Q: The target is a Sphingomonas type II toxin-antitoxin system PemK/MazF family toxin: MPLPYHPKPGTIVFCDYSTGFRPPEMIKRRLAVTISPKLKRRNDLVTVVPLSTTAPVPTESWHVEMPEDIPEPWGPGPRWAKCDMVATVGYARLNLPHSKHPVTGARRYHQIEIDPAQVDRLRRAVAAAIGLVIEA

The starting binder is a nanobody: QVQLQESGGGLVQPGGSLRLSCAASGSLLEIAGMGWYRQTPGNQRELVATIYESGRTNYADSLKGRFTISRENAENTVYLQMNSLKPEDTAIYYCKYSEWTNSVRLQTYWGQGTQVTVSS

In silico complex, binder last:
Amino acid sequence: MPLPYHPKPGTIVFCDYSTGFRPPEMIKRRLAVTISPKLKRRNDLVTVVPLSTTAPVPTESWHVEMPEDIPEPWGPGPRWAKCDMVATVGYARLNLPHSKHPVTGARRYHQIEIDPAQVDRLRRAVAAAIGLVIEA
Amino acid sequence: QVQLQESGGGLVQPGGSLRLSCAASGSLLEIAGMGWYRQTPGNQRELVATIYESGRTNYADSLKGRFTISRENAENTVYLQMNSLKPEDTAIYYCKYSEWTNSVRLQTYWGQGTQVTVSS
């Protein structure tokens, strides 16, 4: 179900990259993190970075390790924000992460917000990916 | 060069309470997060609670309201208050400490584990 509102920066969302994107862009449905505030007079758009379970080798300044665990079914384990794959998308591509209750089959939605300091790290990594040097 | 000192486990009756502590020492860098995971035999470690750099907390959904994580002002020691303990809370509880080695990389350390046993 598309998000009916602008998610707070740092919200983990499920993003549907399966239509309109082409390799080597992200092209599958993925967890992502929102990093943009709601902008005045800009309707229904938000900027996201995708999460990957594949460790980058070598790690670049635009690959941020995530200290947060994400609920099942995606499970625990490390994830990396691929900030060089930043994209501005419409809310229609987004949903909250969800799973099915193992006994009842009922859909469960997960409201997950990362630490504000982490949002700043993601924004700085995006800046690195577009060639902007930001002093630490 | 980080050492984690865990304490506070033990045996408790259902409905009882325990307080775990974990203190990080040594050559500490910028903290990213600190908290607890738990593990039962044959299963993977699962999140219990974490407190992050800015003080934001994250809890396993099933434990919310019964467990509370807190941090001392020095940010090197965290506590897990476990109330209303149930037999299914029986597990080894591991302290996890993560720090930033640069702007994008983490280094993670695990404690030795603390047994919590809730008698049935």

With each chain numbered sequentially, how does it sit?

A: All structures and outcomes here are computed, not measured. The binder's CDR2 lies against target Asp115, CDR3 follows target Thr59 to Pro67, and all three CDRs reach Arg121 on a target helix. This design is the first template, the best so far against which replacements are judged.

Q: Binder Glu30 salt-bridges target Arg121, and Ser54 hydrogen-bonds to Asp115. Is Glu30→Pro + Ser54→Val an upgrade?

A: No, a large predicted downgrade, with no reliable pose. Valine lacks serine's hydroxyl, and proline may distort CDR1.

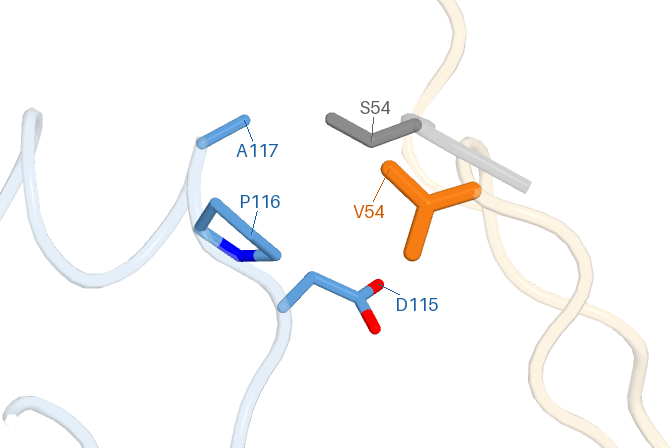
Ser54→Val near target Asp115 and Ala117, with the old side chain gray, the new orange and target residues blue. Each close-up shows one of several predicted models, with close polar atoms joined by dashes; the description keeps to bonds found in a majority of the models.

Q: Tyr52 rests on target Pro67, Glu68 and Asp115, and Trp100 on Val64, Pro67, Gln118 and Arg121. Does Tyr52→Gln + Trp100→Tyr weaken or strengthen the grip?

A: It weakens the predicted grip. Gln52 hydrogen-bonds to the target backbone at Glu113 and Asp115, and Tyr100 to Gln118 and the Glu65 backbone. Both leave Pro67, suggesting that polar gains cannot repay lost aromatic packing.

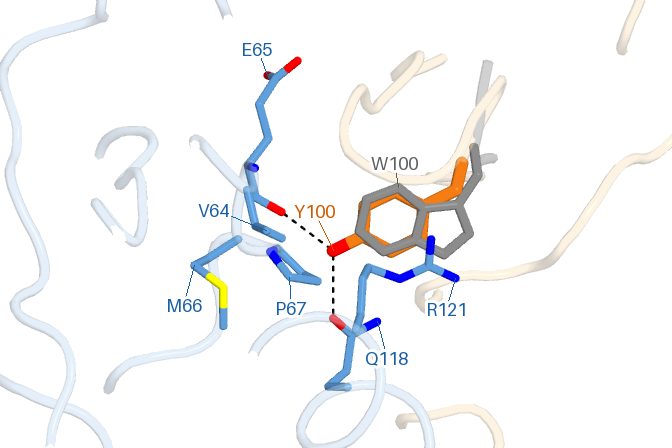
Trp100→Tyr near target Glu65, Pro67 and Gln118.

Q: Beside Tyr52 and Ser54, binder Glu53 salt-bridges target Arg121, while Arg105 touches Thr59. Does binding rise after Tyr52→Ala + Glu53→His + Ser54→His + Arg105→His?

A: No, predicted binding falls sharply, leaving no dependable pose. CDR2 gives up a ring, a charge and a hydroxyl together, any of which could matter.

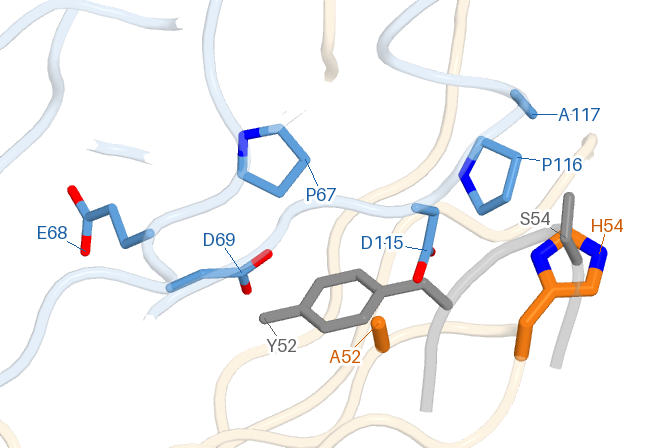
Ser54→His + Tyr52→Ala near target Pro67 and Asp115.

Q: Arg56 lies against target Glu113 and Asp115, and Leu106 against Glu65 and Pro67. Would Arg56→Ser + Leu106→Phe hold more firmly?

A: Yes, more firmly in the model, so this becomes the template. Ser56 hydrogen-bonds to Asp115, and Phe106 adds target Met66, though its backbone bond to Glu65 and Trp100's contact with Val64 lapse. A short donor and a broader hydrophobic face may both help.

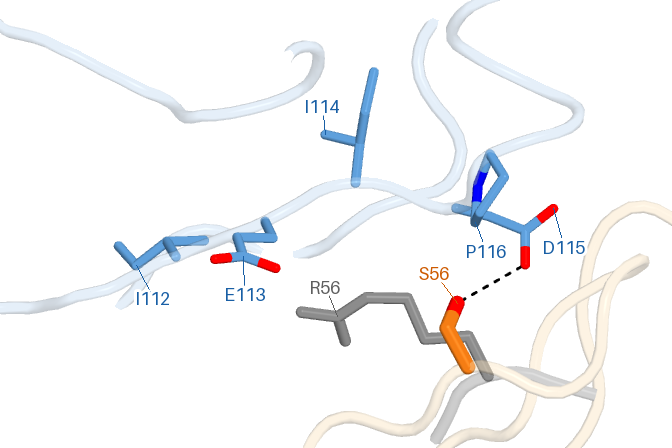
Arg56→Ser near target Glu113 and Asp115.

Q: Ala32 touches target Pro67, and Ser103's backbone bonds to Arg121. Is Ala32→Met + Ser56→Tyr + Ser103→Trp + Phe106→His, which also alters both new contacts, an upgrade?

A: No, a steep predicted downgrade, without a settled pose. Three small residues grow bulky, so crowding is plausible.

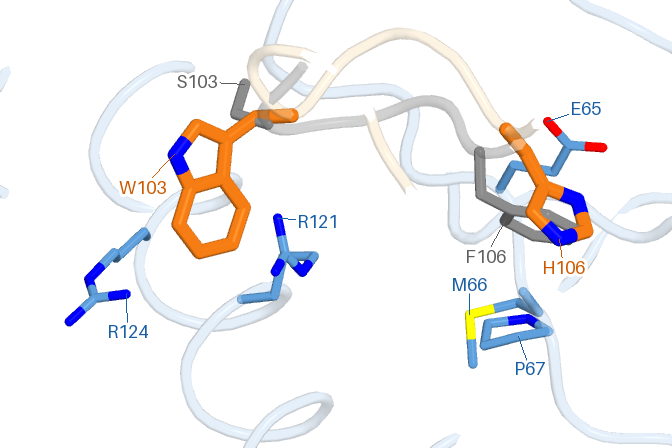
Ser103→Trp + Phe106→His near target Pro67 and Arg121, overlaid on the template's pose.

Q: Asn58 grazes target Asp69, while Ser56, Arg105 and Phe106 meet Asp115, Thr59 and Glu65 to Pro67. How does Ser56→Glu + Asn58→Asp + Arg105→Lys + Phe106→Tyr affect the grip?

A: It greatly weakens the modelled grip, and placement is uncertain. The added acids may repel the target's aspartates.

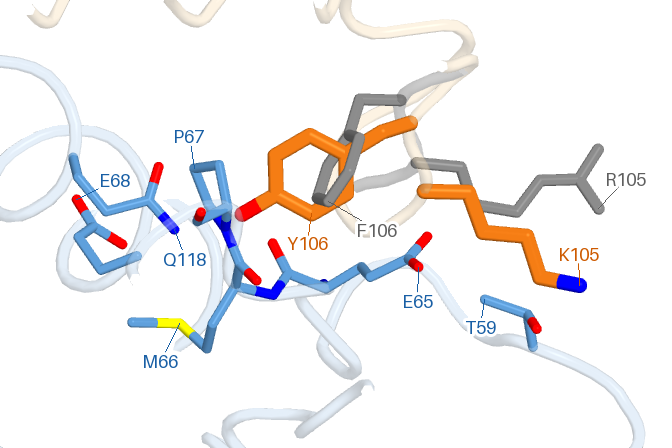
Phe106→Tyr + Arg105→Lys near target Thr59 and Glu65, overlaid on the template's pose.

Q: Gly55 skirts target Asp115, Tyr52 and Glu53 meet Pro67 and Arg121, and Val104 lines Ser61, His63 and Val64. Does binding rise after Tyr52→Asn + Glu53→Tyr + Gly55→Arg + Val104→Asp?

A: No, computed binding drops steeply, and no convincing pose emerges. Losing the ring or the salt bridge could explain it.

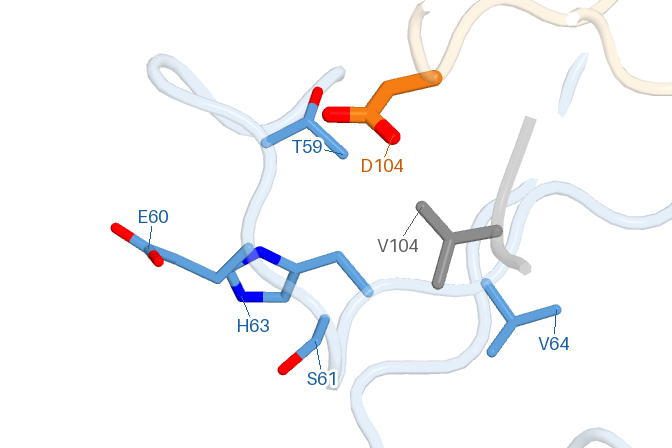
Val104→Asp near target Ser61 and His63, overlaid on the template's pose.

Q: Asn102 brushes target Arg121, and Arg105 touches Thr59. Would Asn102→Met + Arg105→Ser hold more firmly?

A: No, far less firmly by prediction, with no trustworthy pose. These modest contacts don't explain such a loss.

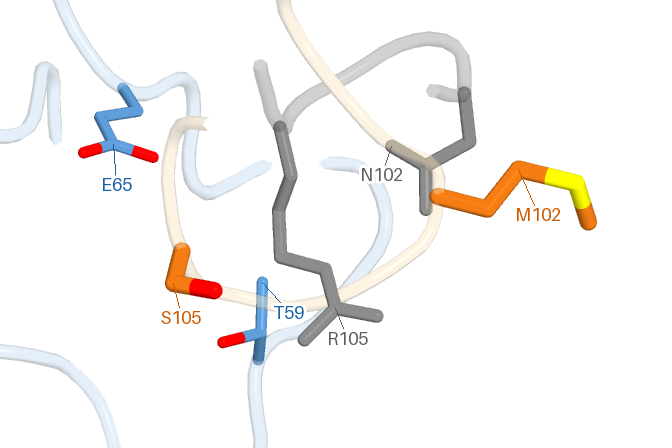
Asn102→Met + Arg105→Ser near target Thr59 and Glu65, overlaid on the template's pose.

Q: Glu30 and Trp100 meet target Arg121, Ala32 touches Pro67, and Ser54 bonds to Asp115 and Ala117. Is Glu30→Asp + Ala32→Val + Ser54→Met + Trp100→Asp an upgrade?

A: No, a major predicted downgrade, with placement unresolved. Removing the hydroxyl and the large ring probably undermines two anchors.

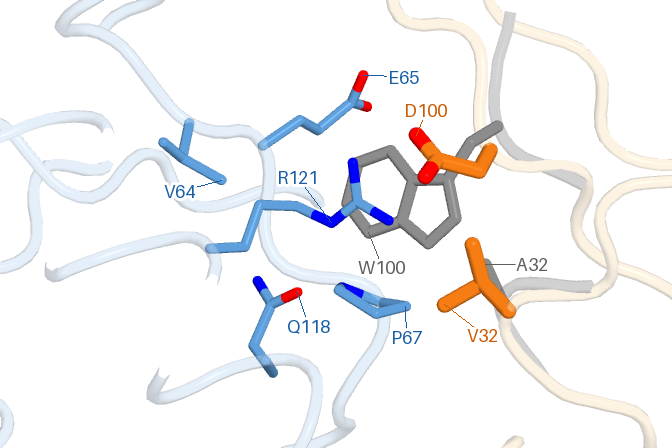
Trp100→Asp + Ala32→Val near target Pro67 and Arg121, overlaid on the template's pose.

Q: Trp100 and Ser103 contact target Arg121, Val104 pairs backbones with Glu65, and Arg105 touches Thr59. Does Trp100→Val + Ser103→Asn + Val104→Lys + Arg105→Tyr weaken or strengthen the grip?

A: It severely weakens the expected grip, giving no reliable pose. Valine probably cannot span target Pro67 and Arg121 as tryptophan does.

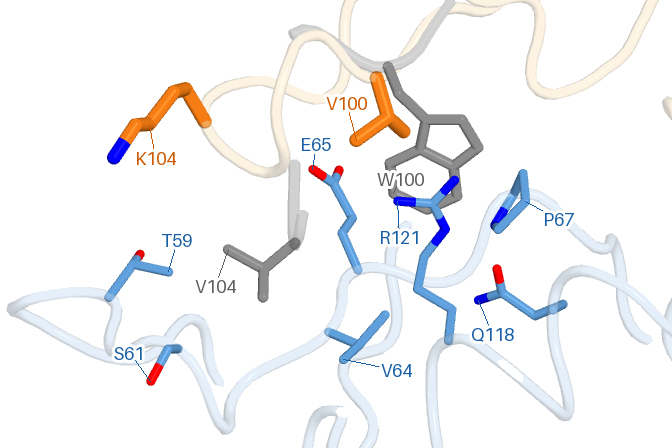
Val104→Lys + Trp100→Val near target Ser61 and Pro67, overlaid on the template's pose.

Q: Asn58 and Asn102 graze target Asp69 and Arg121, Thr101 has no steady partner, and Val104 lines Ser61, His63 and Val64. Does binding rise after Asn58→Arg + Thr101→Val + Asn102→Asp + Val104→Asn?

A: Yes, predicted binding rises, making this the template. Arg58 hydrogen-bonds to the target backbone at Asp69 and Glu113. Asn104 does likewise at Ser61 and His63, keeping the Glu65 pairing. Val101 and Asp102 add no contacts, so the new bonds are the likelier cause.

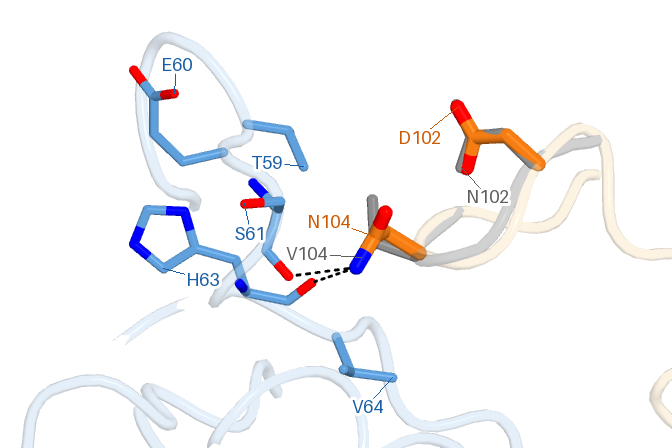
Val104→Asn + Asn102→Asp near target Ser61 and His63.

Q: Glu53 and Trp100 engage target Arg121, Ser54 bonds to Asp115, and Gly55 skirts it. Would Glu53→Trp + Ser54→Met + Gly55→Tyr + Trp100→Lys hold more firmly?

A: No, much less firmly in the model, and the pose is doubtful. Bulk may crowd CDR2, and lysine could repel Arg121.

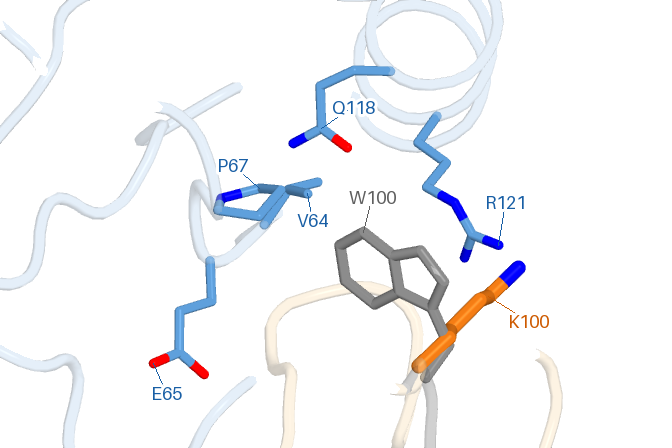
Trp100→Lys near target Gln118 and Arg121, overlaid on the template's pose.

Q: Tyr52 now rests on target Glu68 and Asp115, and Ser54 bonds to Asp115 and Ala117. Is Tyr52→Ser + Ser54→Gly an upgrade?

A: No, a large computed downgrade, lacking a credible pose. Both residues shrink, which points to lost contacts rather than crowding.

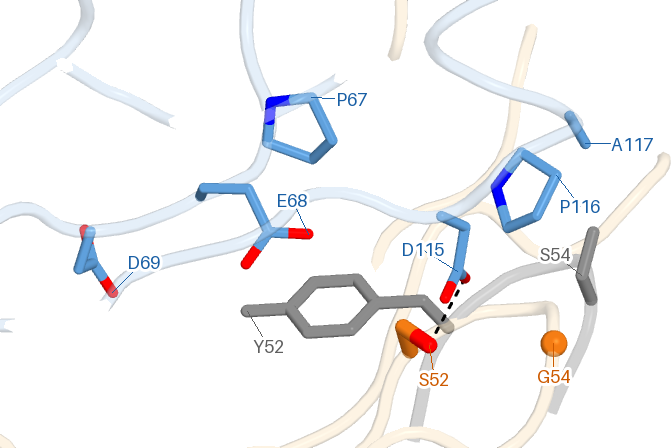
Tyr52→Ser + Ser54→Gly near target Glu68 and Asp115.

Q: Thr50 grazes target Asp69, Tyr52 and Ser56 meet Asp115, and Asn104 bonds to Ser61 and His63. How does Thr50→Pro + Tyr52→Phe + Ser56→Trp + Asn104→Tyr affect the grip?

A: It weakens the predicted grip drastically, with no clear placement. Proline may disrupt the binder's strand, and large rings displace two compact hydrogen-bond donors.

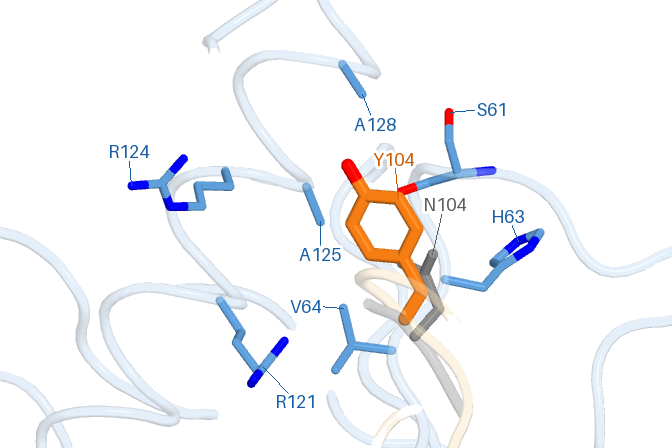
Asn104→Tyr near target Ser61, His63 and Arg124.

Q: Arg58 bonds to the target backbone at Asp69 and Glu113, and Arg105 touches Thr59. Does binding rise after Arg58→Gly + Arg105→Leu?

A: No, modelled binding falls heavily, without a dependable pose. Arg58's bonds go, and losing two positive charges may hurt against this acidic surface.

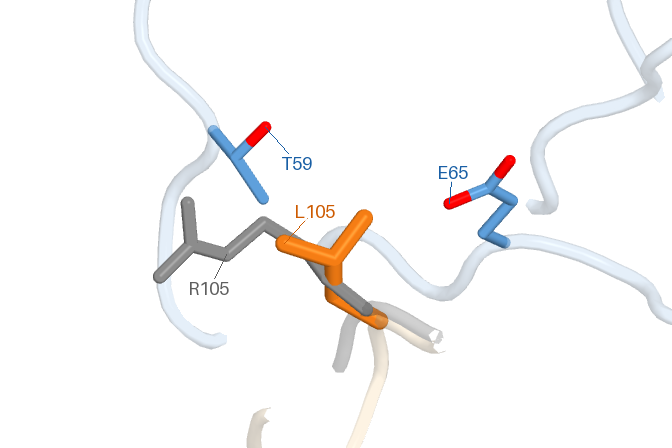
Arg105→Leu near target Thr59 and Glu65, overlaid on the template's pose.

Q: Leu28 and Glu99 have no steady partners, while Glu30's charge and Ser103's backbone engage target Arg121. Would Leu28→Ile + Glu30→Thr + Glu99→Gln + Ser103→Ala hold more firmly?

A: Yes, more firmly by prediction, and it becomes the template. Thr30 only brushes Arg121, so that salt bridge appears dispensable. Ala103 keeps the backbone bond, Ile28 and Gln99 make no steady contact, and Trp100 and Phe106 regain target Val64 and the Glu65 backbone bond. Shedding two acids may help, though neither is tested alone.

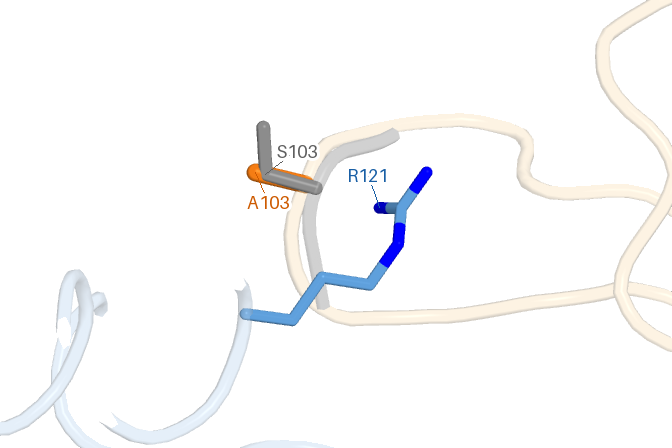
Ser103→Ala near target Arg121.

Q: Which design is best overall?

A: This one, predicted to bind far better than the start, with a confidently modelled interface: QVQLQESGGGLVQPGGSLRLSCAASGSILTIAGMGWYRQTPGNQRELVATIYESGSTRYADSLKGRFTISRENAENTVYLQMNSLKPEDTAIYYCKYSQWVDANRFQTYWGQGTQVTVSS

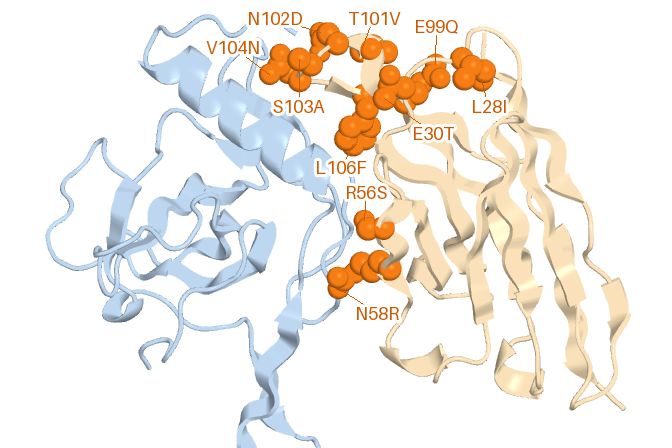
The final complex, target pale blue and binder pale orange, with side chains that differ from the start as orange spheres.

Q: What does this target want from a binder?

A: The predictions favor aromatic cover for target Pro67 from binder Tyr52, Trp100 and Phe106, small hydroxyls at 54 and 56 for target Asp115, and Glu53 opposite Arg121. They favor a small residue at binder position 103 and a compact, neutral donor at 104 for the target backbone at Ser61 and His63. Arg105 seems worth keeping, as every design replacing it fares far worse, while Arg58's bonds are not evident in the final interface.

Because replacements come in groups, individual preferences remain inferences. The predictions disfavor bulk at binder positions 54 to 56, acids facing target Asp69 and Asp115, and giving up the rings at 52 and 100.